Nanobody designs against a PucR helix-turn-helix protein from Pseudonocardia

The nanobody covers two helical stretches of its target, a PucR C-terminal helix-turn-helix domain-containing protein from Pseudonocardia, along with the glycine-rich tail that follows the second. This surface mixes acidic and basic side chains with small hydrophobic patches. All structures and outcomes here are computed, so each verdict reflects a predicted interface rather than a laboratory measurement.

Target sequence: MLLALLGHERLGGFADAVLGPCDADPRGPELLRAVAAFVEHNGHWEATATALGVHRHTVRNRITAAEQVSGRRLSAAQDRHELWLALQARDLGRAGTDGVSPGGNGADRL

Starting nanobody: QVQLQESGGGLVQAGGSLRLSCAASERLDGIYAVGWFRQAPGREREFLAQISWITGRTYYAESVKDRTTISRDNAKNTVYLEMNNLNADDTGIYFCAAATRSGGVRVSEYDYWGQGTQVTVSS

Backbone model:
Amino acid sequence: MLLALLGHERLGGFADAVLGPCDADPRGPELLRAVAAFVEHNGHWEATATALGVHRHTVRNRITAAEQVSGRRLSAAQDRHELWLALQARDLGRAGTDGVSPGGNGADRL
Amino acid sequence: QVQLQESGGGLVQAGGSLRLSCAASERLDGIYAVGWFRQAPGREREFLAQISWITGRTYYAESVKDRTTISRDNAKNTVYLEMNNLNADDTGIYFCAAATRSGGVRVSEYDYWGQGTQVTVSS
């Protein structure tokens, strides 16, 4: 993956800059789960709702809230890509910690 | 306030397996990750495994990766740890913990801790 070439400090700084507004919000983990699923399902609302186990309008509300909090638009390709890259950068940061390796998806739904 | 309770510990024969559960008192909607740690007598707590509550991805300490599985059941608010091929070095108190921050795998990054469950591996 291209991100693996950037080193852990740069990856962490990028992820914090992009996702930090969500982290500061009390709903942060919930909003980030919705963003992650939305991006991983290519912006398809029904597939995202199924993956999260919630109704489509709940996904829409969470995505709207994430946009308001982050100042980003998930209808815009650049914003989607940066959000996705930031989420991947956090995953790579965990895997880059000394003596820690990724396993894979937990085989469970978000 | 989230309370975590481990179960499934006890005496296990060398070469055997452990299967631990970590039950949460409420939904884990406000957390970023759940991890398993262990503490051998006289040693510091060491990281074993983590599952991200954001993406569902799993991470393992390299020393146990080949014999360890972390998983979750969101409907039951429960996280599991399975570890096979146990040996005496696996004896210790096993803890689950939850992080409320986007965290790595260090003890200091976890905010809620269970009381722990003892696992003893007999030779």
């Amino acid at each position: 993956m291209l991100l693996a070439l950037l080193g852990h400090e740069r990856l962490g700084g990028f992820a914090d800059a992009v996702l930090g507004p969500c982290d500061a919000d009390p709903r942060g983990p919930e909003l980030l789960r919705a963003v992650a699923a939305f991006v991983e399902h290519n912006g398809h609302w029904e597939a995202t709702a199924t993956a999260l186990g919630v109704h489509r309008h709940t996904v829409r509300n969470r995505i709207t809230a994430a946009e308001q909090v982050s100042g980003r638009r998930l209808s815009a390709a650049q914003d989607r890509h940066e959000l996705w890259l930031a989420l991947q950068a956090r995953d790579l940061g965990r895997a880059g910690t000394d003596g820690v390796s990724p396993g894979g998806n937990g085989a469970d739904r978000l | 306030q989230v309370q975590l309770q481990e179960s499934g510990g006890g005496l296990v024969q060398a070469g055997g397996s452990l299967r631990l559960s970590c039950a949460a008192s409420e939904r884990l909607d406000g957390i970023y990750a759940v991890g398993w740690f262990r503490q051998a007598p006289g040693r510091e707590r060491e990281f074993l495994a983590q599952i991200s509550w954001i993406t569902g991805r799993t991470y393992y300490a390299e020393s146990v990766k080949d014999r360890t599985t972390i998983s979750r059941d969101n409907a039951k608010n429960t996280v599991y740890l399975e570890m096979n091929n146990l040996n005496a070095d696996d004896t210790g108190i096993y803890f689950c913990a939850a992080a409320t921050r986007s965290g790595g795998v260090r003890v200091s990054e976890y905010d809620y801790w269970g009381q722990g469950t003892q696992v003893t591996v007999s030779s």

Residues are numbered sequentially along each chain, without an antibody numbering scheme. Every mutation is in the nanobody, and each design is made from and compared with the best design so far.

1. The first design has tryptophan in place of Gly30, valine in place of both Ile54 and Thr55, and lysine in place of Ser102. The predicted loss is large, and no reliable pose emerges. In the starting nanobody, Ile54 in CDR2 rests against the target's Pro29, Leu32 and Arg33, while Ser102 in CDR3 hydrogen-bonds to the target's Arg90. A shorter side chain on that patch or a positive charge beside the arginine could each be costly.

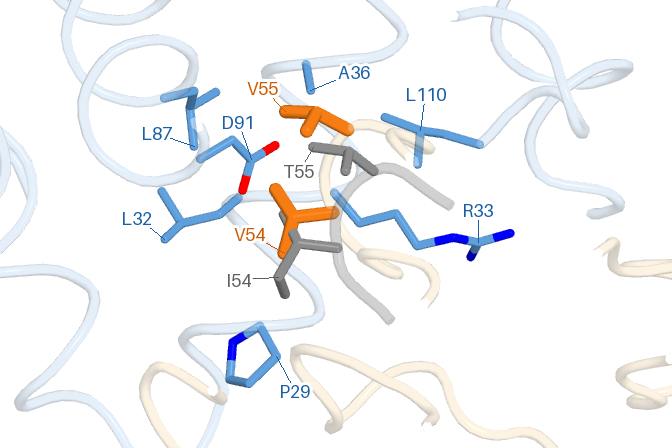
Valines at 54 and 55 near target Pro29, Leu32, Arg33 and Asp91, with old side chains gray, new ones orange and target residues blue. Only one of the repeated predictions is pictured each time, with dashes for its possible hydrogen bonds; the text counts only contacts that most of the models share.

2. Phenylalanine in place of Tyr32, threonine in place of Ile54, alanine in place of Gly56 and glycine in place of Arg57 make the modelled interaction much weaker. The complex cannot be placed with confidence. The mutations remove the CDR1 hydroxyl that bonds to the target's Asp23 and the CDR2 arginine that pairs with its Asp91, and they make position 54 more polar. Their separate effects are unknown.

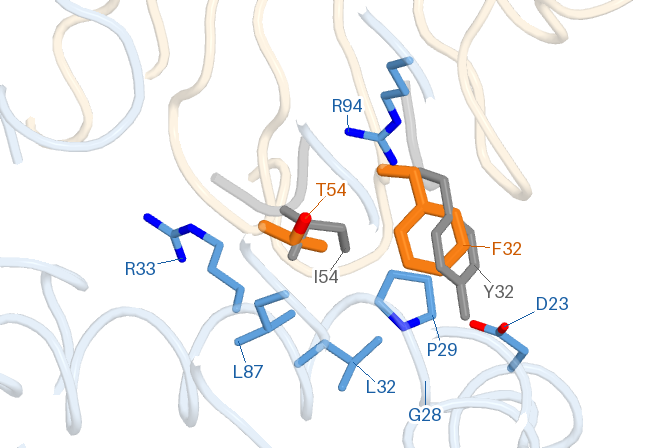
Phenylalanine at 32 and threonine at 54, with target Asp23, Pro29, Leu32 and Arg33.

3. Tyrosine in place of Asp29, isoleucine in place of both Thr55 and Arg57, and threonine in place of Ser102 are together expected to hurt badly. Again the pose is uncertain. The nanobody's Asp29 and Arg57 originally form salt bridges with the target's Arg33 and Asp91, respectively, and the uncharged replacements can supply neither, which may contribute.

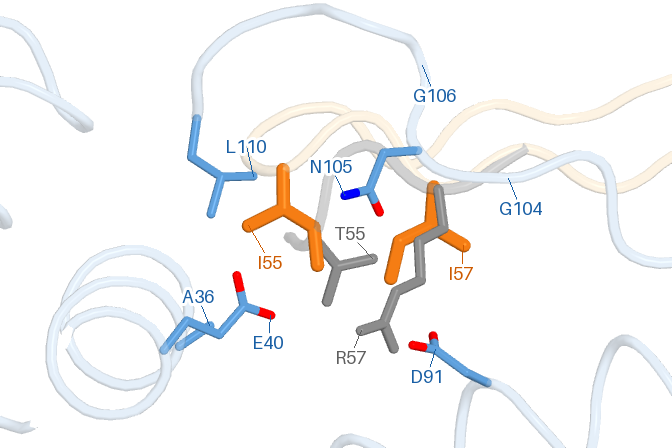
Isoleucines at 55 and 57, laid onto the earlier pose near target Ala36, Asp91 and Asn105.

4. This design carries glutamate in place of both Tyr32 and Thr55, leucine in place of Ser52 and asparagine in place of Tyr59. It gives a large predicted loss, with no dependable binding geometry. The nanobody's Tyr32 hydrogen-bonds to the target's Asp23, and its Thr55 grazes the target's Asp91, so both new carboxylates would arrive near like charges. Repulsion is plausible, although no mutation is isolated here.

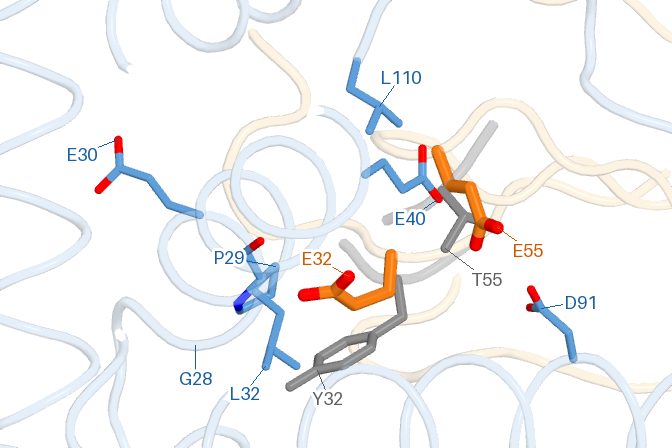
Glutamates at 32 and 55, laid onto the earlier pose near target Pro29, Glu30, Leu32 and Asp91.

5. Asparagine in place of Tyr59, on its own, leaves the modelled interaction about the same. The CDR2 tyrosine hydrogen-bonds to the target's Asp91 and lies against its Arg94 and Pro102, whereas asparagine touches the target's Ala95 and Val100. The nanobody's Thr55 gains contact with target Leu87 and Asp91, perhaps compensating, while its Tyr32 loses contact with target Leu32. The starting nanobody remains the best design so far.

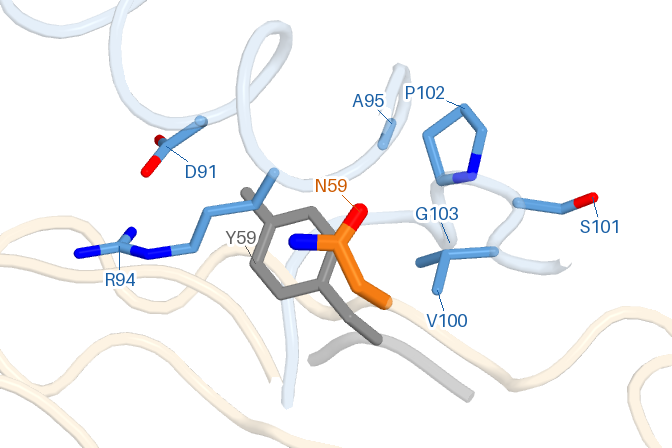
Asparagine in place of Tyr59, with target Asp91, Arg94, Ala95, Val100 and Pro102.

6. Glutamate in place of Asp29 is expected to hurt. The CDR1 aspartate makes a salt bridge and a backbone hydrogen bond with the target's Arg33. Glutamate keeps neither and sits near the target's negatively charged Glu30. The charge is conserved, so the extra methylene seems to position it less suitably.

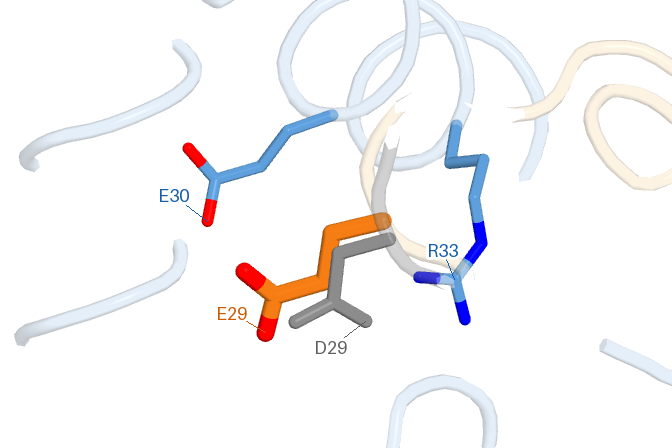
Glutamate in place of Asp29, with target Glu30 and Arg33.

7. With serine in place of Ile54 and methionine in place of Val105, the modelled interaction gets far weaker and the pose becomes unreliable. Serine is too small and polar to reproduce isoleucine's packing on the target's Pro29, Leu32 and Arg33. Methionine may also fit poorly where the CDR3 valine meets the target's Thr97 and Val100. Either could be responsible.

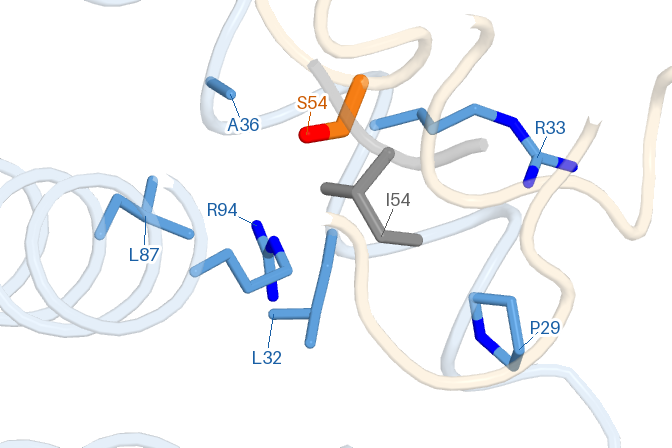
Serine in place of Ile54, with target Pro29, Leu32 and Arg33.

8. Asparagine in place of Ser102 brings a predicted gain. Serine hydrogen-bonds to the target's Arg90; asparagine still lies against that residue but bonds to the target's Arg94. A neutral amide can accept hydrogen bonds from arginine, and its longer reach may suit this basic site. The mutation is carried forward in the new best design so far.

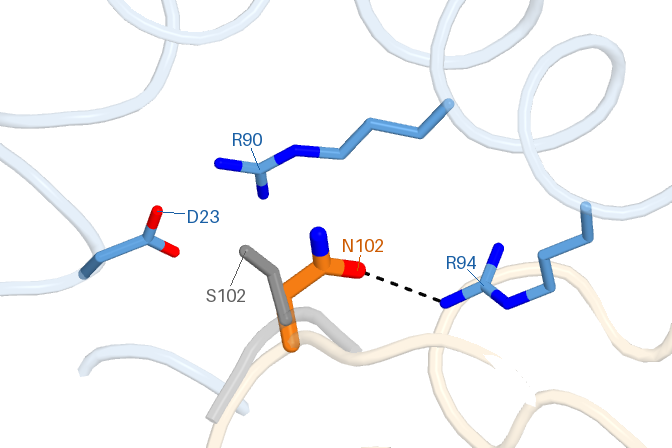
Asparagine in place of Ser102, with target Asp23, Arg90 and Arg94.

9. Asparagine in place of Ile54 causes a large predicted loss, and no trustworthy pose remains. Isoleucine covers the target's nonpolar Pro29 and Leu32, which offer little to a polar amide. As the only mutation here, it points to hydrophobic packing at position 54 as an important support for the modelled complex.

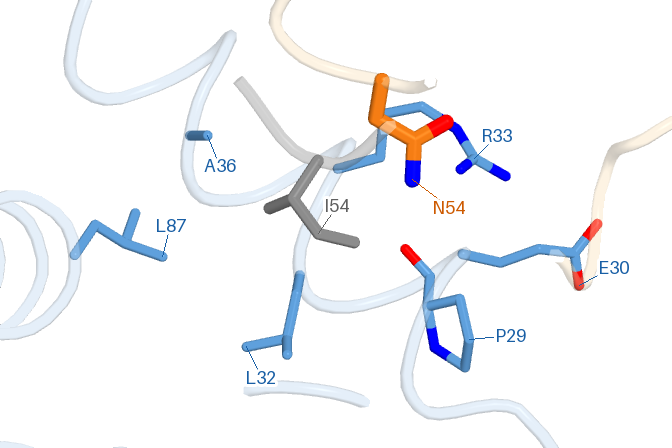
Asparagine in place of Ile54, laid onto the earlier pose with target Pro29, Leu32 and Arg33.

10. Threonine in place of Ile31 and phenylalanine in place of Tyr32 are expected to hurt greatly. Position 31 in CDR1 makes only glancing contact before and after. Phenylalanine keeps the ring against the target's Pro29 and Leu32 and touches its Asp23, but cannot hydrogen-bond to that aspartate. The missing hydroxyl is the likelier cause, though an effect of threonine cannot be excluded.

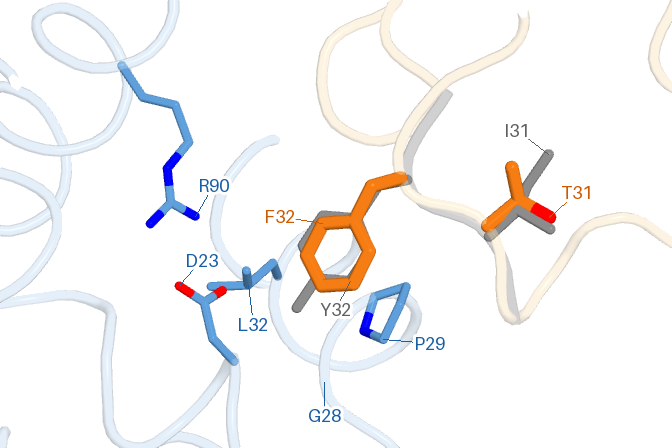
Threonine at 31 and phenylalanine at 32, with target Asp23, Pro29 and Leu32.

11. The next design has serine in place of Gly30, methionine in place of Trp53, leucine in place of Gly56 and glutamate in place of Ser108. The modelled interaction gets stronger. Leucine lies against the target's Arg33, providing a side chain that glycine lacks, while methionine gives up tryptophan's backbone hydrogen bond to that arginine. Serine only brushes the target's Pro29, and glutamate has no lasting contact. Nearby, the nanobody's Asp29 trades its backbone bond to target Arg33 for one to target Glu30, which also forms a salt bridge with the nanobody's Arg27. The credit cannot be divided, and all four mutations are carried forward.

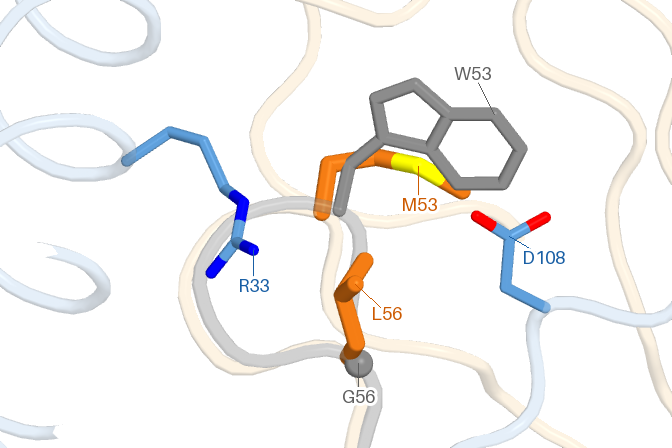
Methionine at 53 and leucine at 56, with target Arg33 and Asp108.

12. Aspartate in place of Tyr32 and serine in place of Arg57 produce a large predicted loss. Aspartate loses the bond to the target's Asp23 and nearly all of the ring's packing. Serine hydrogen-bonds to the target's Gln88 but cannot replace the salt bridge with its Asp91. The nanobody shifts and its CDR1 contacts with target Glu30 disappear, probably because one or both of these anchors are needed to hold it.

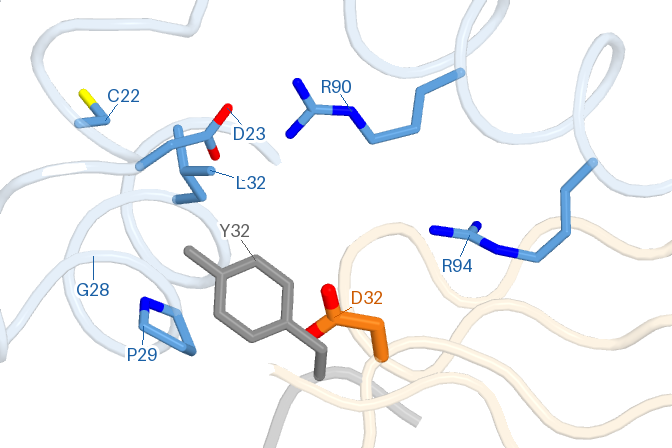
Aspartate in place of Tyr32, with target Asp23, Pro29, Leu32 and Arg94.

13. Asparagine in place of Tyr59, now in the best design so far, again makes little predicted difference and is not kept. It touches the target's Arg94, Ala95 and Val100 but drops the hydrogen bond to target Asp91, which the nanobody's Thr55 now supplies. The nanobody's Gln50 loses its bond to target Arg94. Neighboring residues appear able to make up for the missing tyrosine.

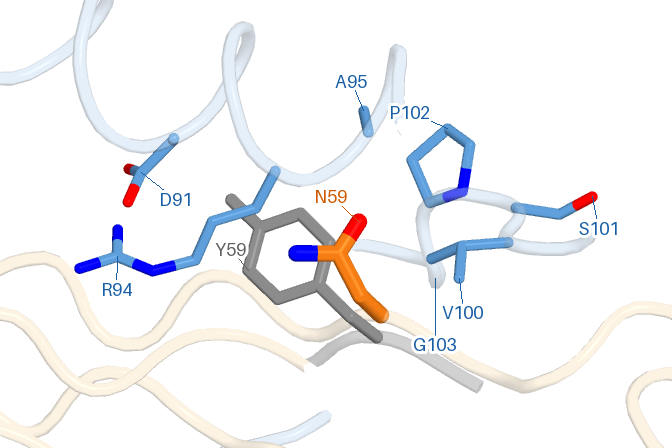
Asparagine in place of Tyr59, with target Asp91, Arg94, Ala95 and Val100.

14. Methionine in place of Val34 and aspartate in place of Glu109 are expected to help. Neither position, in CDR1 and CDR3 respectively, makes steady contact with the target before or after, so the contacts do not explain the gain. An indirect effect on loop shape is possible. Both mutations join the best design so far.

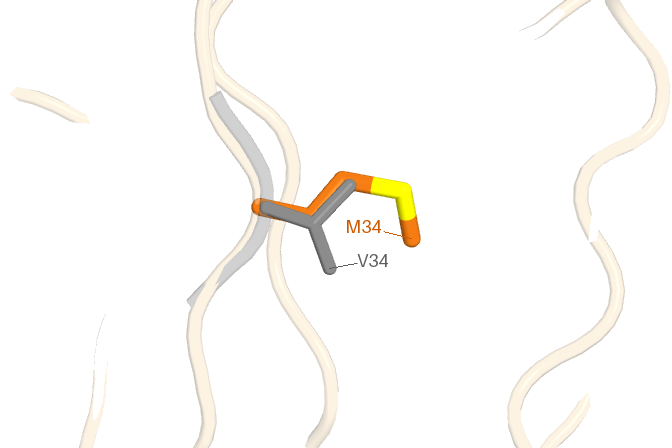
Methionine in place of Val34, with no target residue close enough to be drawn.

15. Glycine in place of Ser30, a return to the starting residue, makes the modelled interaction weaker. Both residues only skim the target's Pro29, but their neighbors rearrange. The nanobody's Asp29 leaves the backbone of target Glu30 and regains its bonds to target Arg33, while the nanobody's Ile54 loses a backbone bond to that arginine and its Leu56 loses contact with it. Serine may help by restraining CDR1, and it is retained.

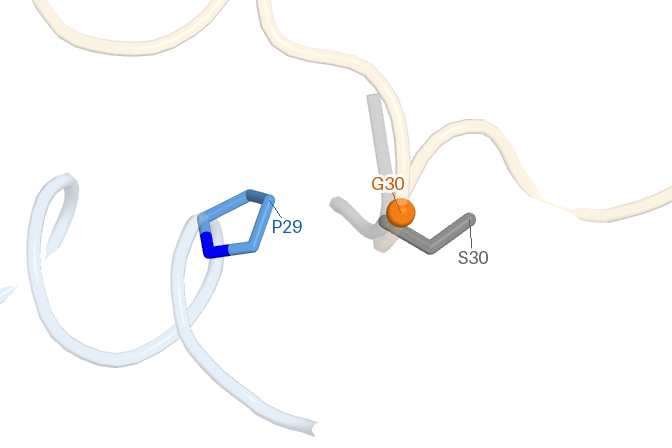
Glycine in place of Ser30, with target Pro29.

16. Asparagine in place of Gly103 gives a predicted loss. The CDR3 backbone still hydrogen-bonds to the target's Arg94, and the new side chain adds another bond to it, so the contacts do not account for the result. Glycine may allow a loop conformation that is less comfortable for asparagine.

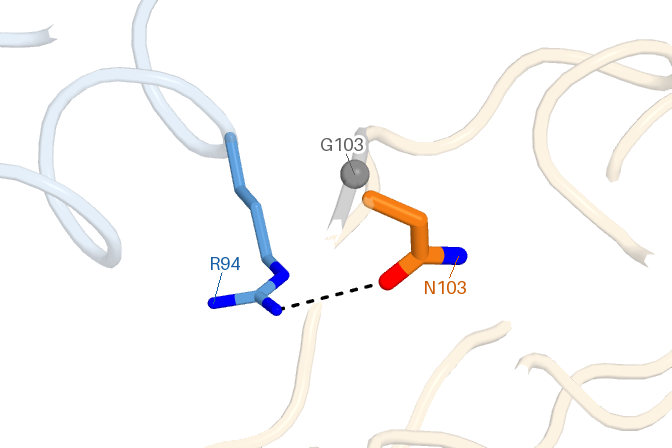
Asparagine in place of Gly103, with target Arg94.

17. Arginine in place of Tyr32 and leucine in place of Tyr59 weaken the modelled interaction sharply. Arginine loses the contacts with the target's Asp23, Pro29 and Leu32 and approaches its positively charged Arg90. Leucine gives up the bond to target Asp91 and touches target Leu92 in a shifted pose. Since position 59 tolerates asparagine, position 32 is the stronger suspect, although leucine may contribute.

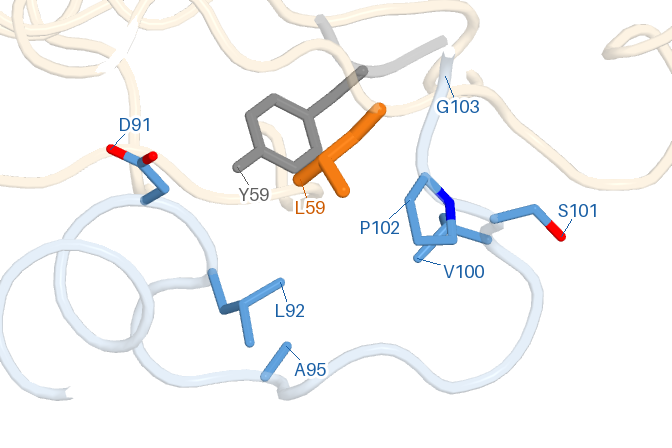
Leucine in place of Tyr59, with target Asp91, Leu92, Ala95 and Pro102.

18. Methionine in place of Tyr32 is expected to hurt severely. It still touches the target's Pro29 but loses the packing on its Leu32 and the hydrogen bond to its Asp23. The pose shifts, and the nanobody's Asp29 and Gln50 lose their bonds to target Glu30 and Arg94, as in the preceding design. Hydrophobicity alone seems insufficient here, suggesting that tyrosine's ring and hydroxyl help set the nanobody's orientation.

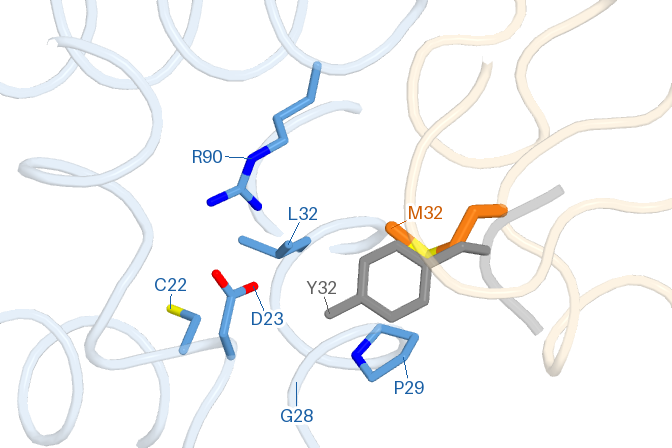
Methionine in place of Tyr32, with target Asp23, Pro29 and Leu32.

The best design overall is design 14, whose modelled interaction is confident and far stronger than that of the starting nanobody. Its acquired residues are Ser30, Met34, Met53, Leu56, Asn102, Glu108 and Asp109.

Final nanobody: QVQLQESGGGLVQAGGSLRLSCAASERLDSIYAMGWFRQAPGREREFLAQISMITLRTYYAESVKDRTTISRDNAKNTVYLEMNNLNADDTGIYFCAAATRNGGVRVEDYDYWGQGTQVTVSS

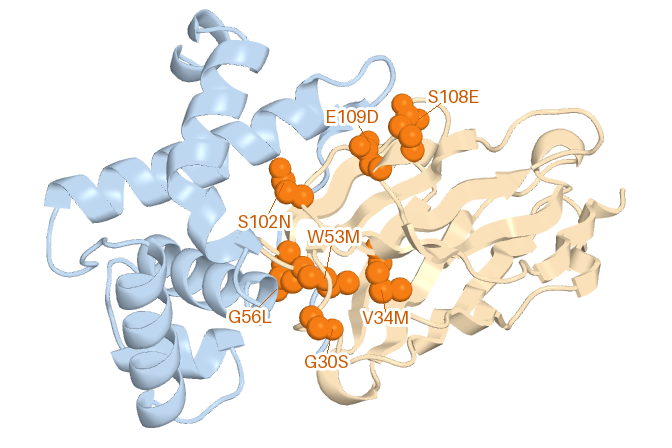
The final complex, with the target pale blue, the nanobody pale orange and side chains that differ from the start as orange spheres.

Against this target, the predictions favor covering its Pro29 and Leu32 with the nanobody's Tyr32 and Ile54, with the tyrosine hydroxyl reaching target Asp23. Every design that replaces either residue shows a large predicted loss, including those with a single mutation. Around the target's Arg90 and Arg94, the predictions favor a neutral amide at nanobody position 102 and glycine at 103. In CDR1 they favor aspartate over glutamate at 29 and serine over glycine at 30.

The nanobody's Arg57, paired with target Asp91, and Leu56, against target Arg33, also look useful, though neither is tested alone. Its Thr58, Tyr60, Glu62 and Arg72 hold the target's tail through backbone hydrogen bonds and are never varied, while position 59 accepts tyrosine or asparagine. The predictions argue against polar side chains at 54, against charged or merely hydrophobic replacements at 32, and against assuming that an added hydrogen bond or salt bridge improves the whole interface.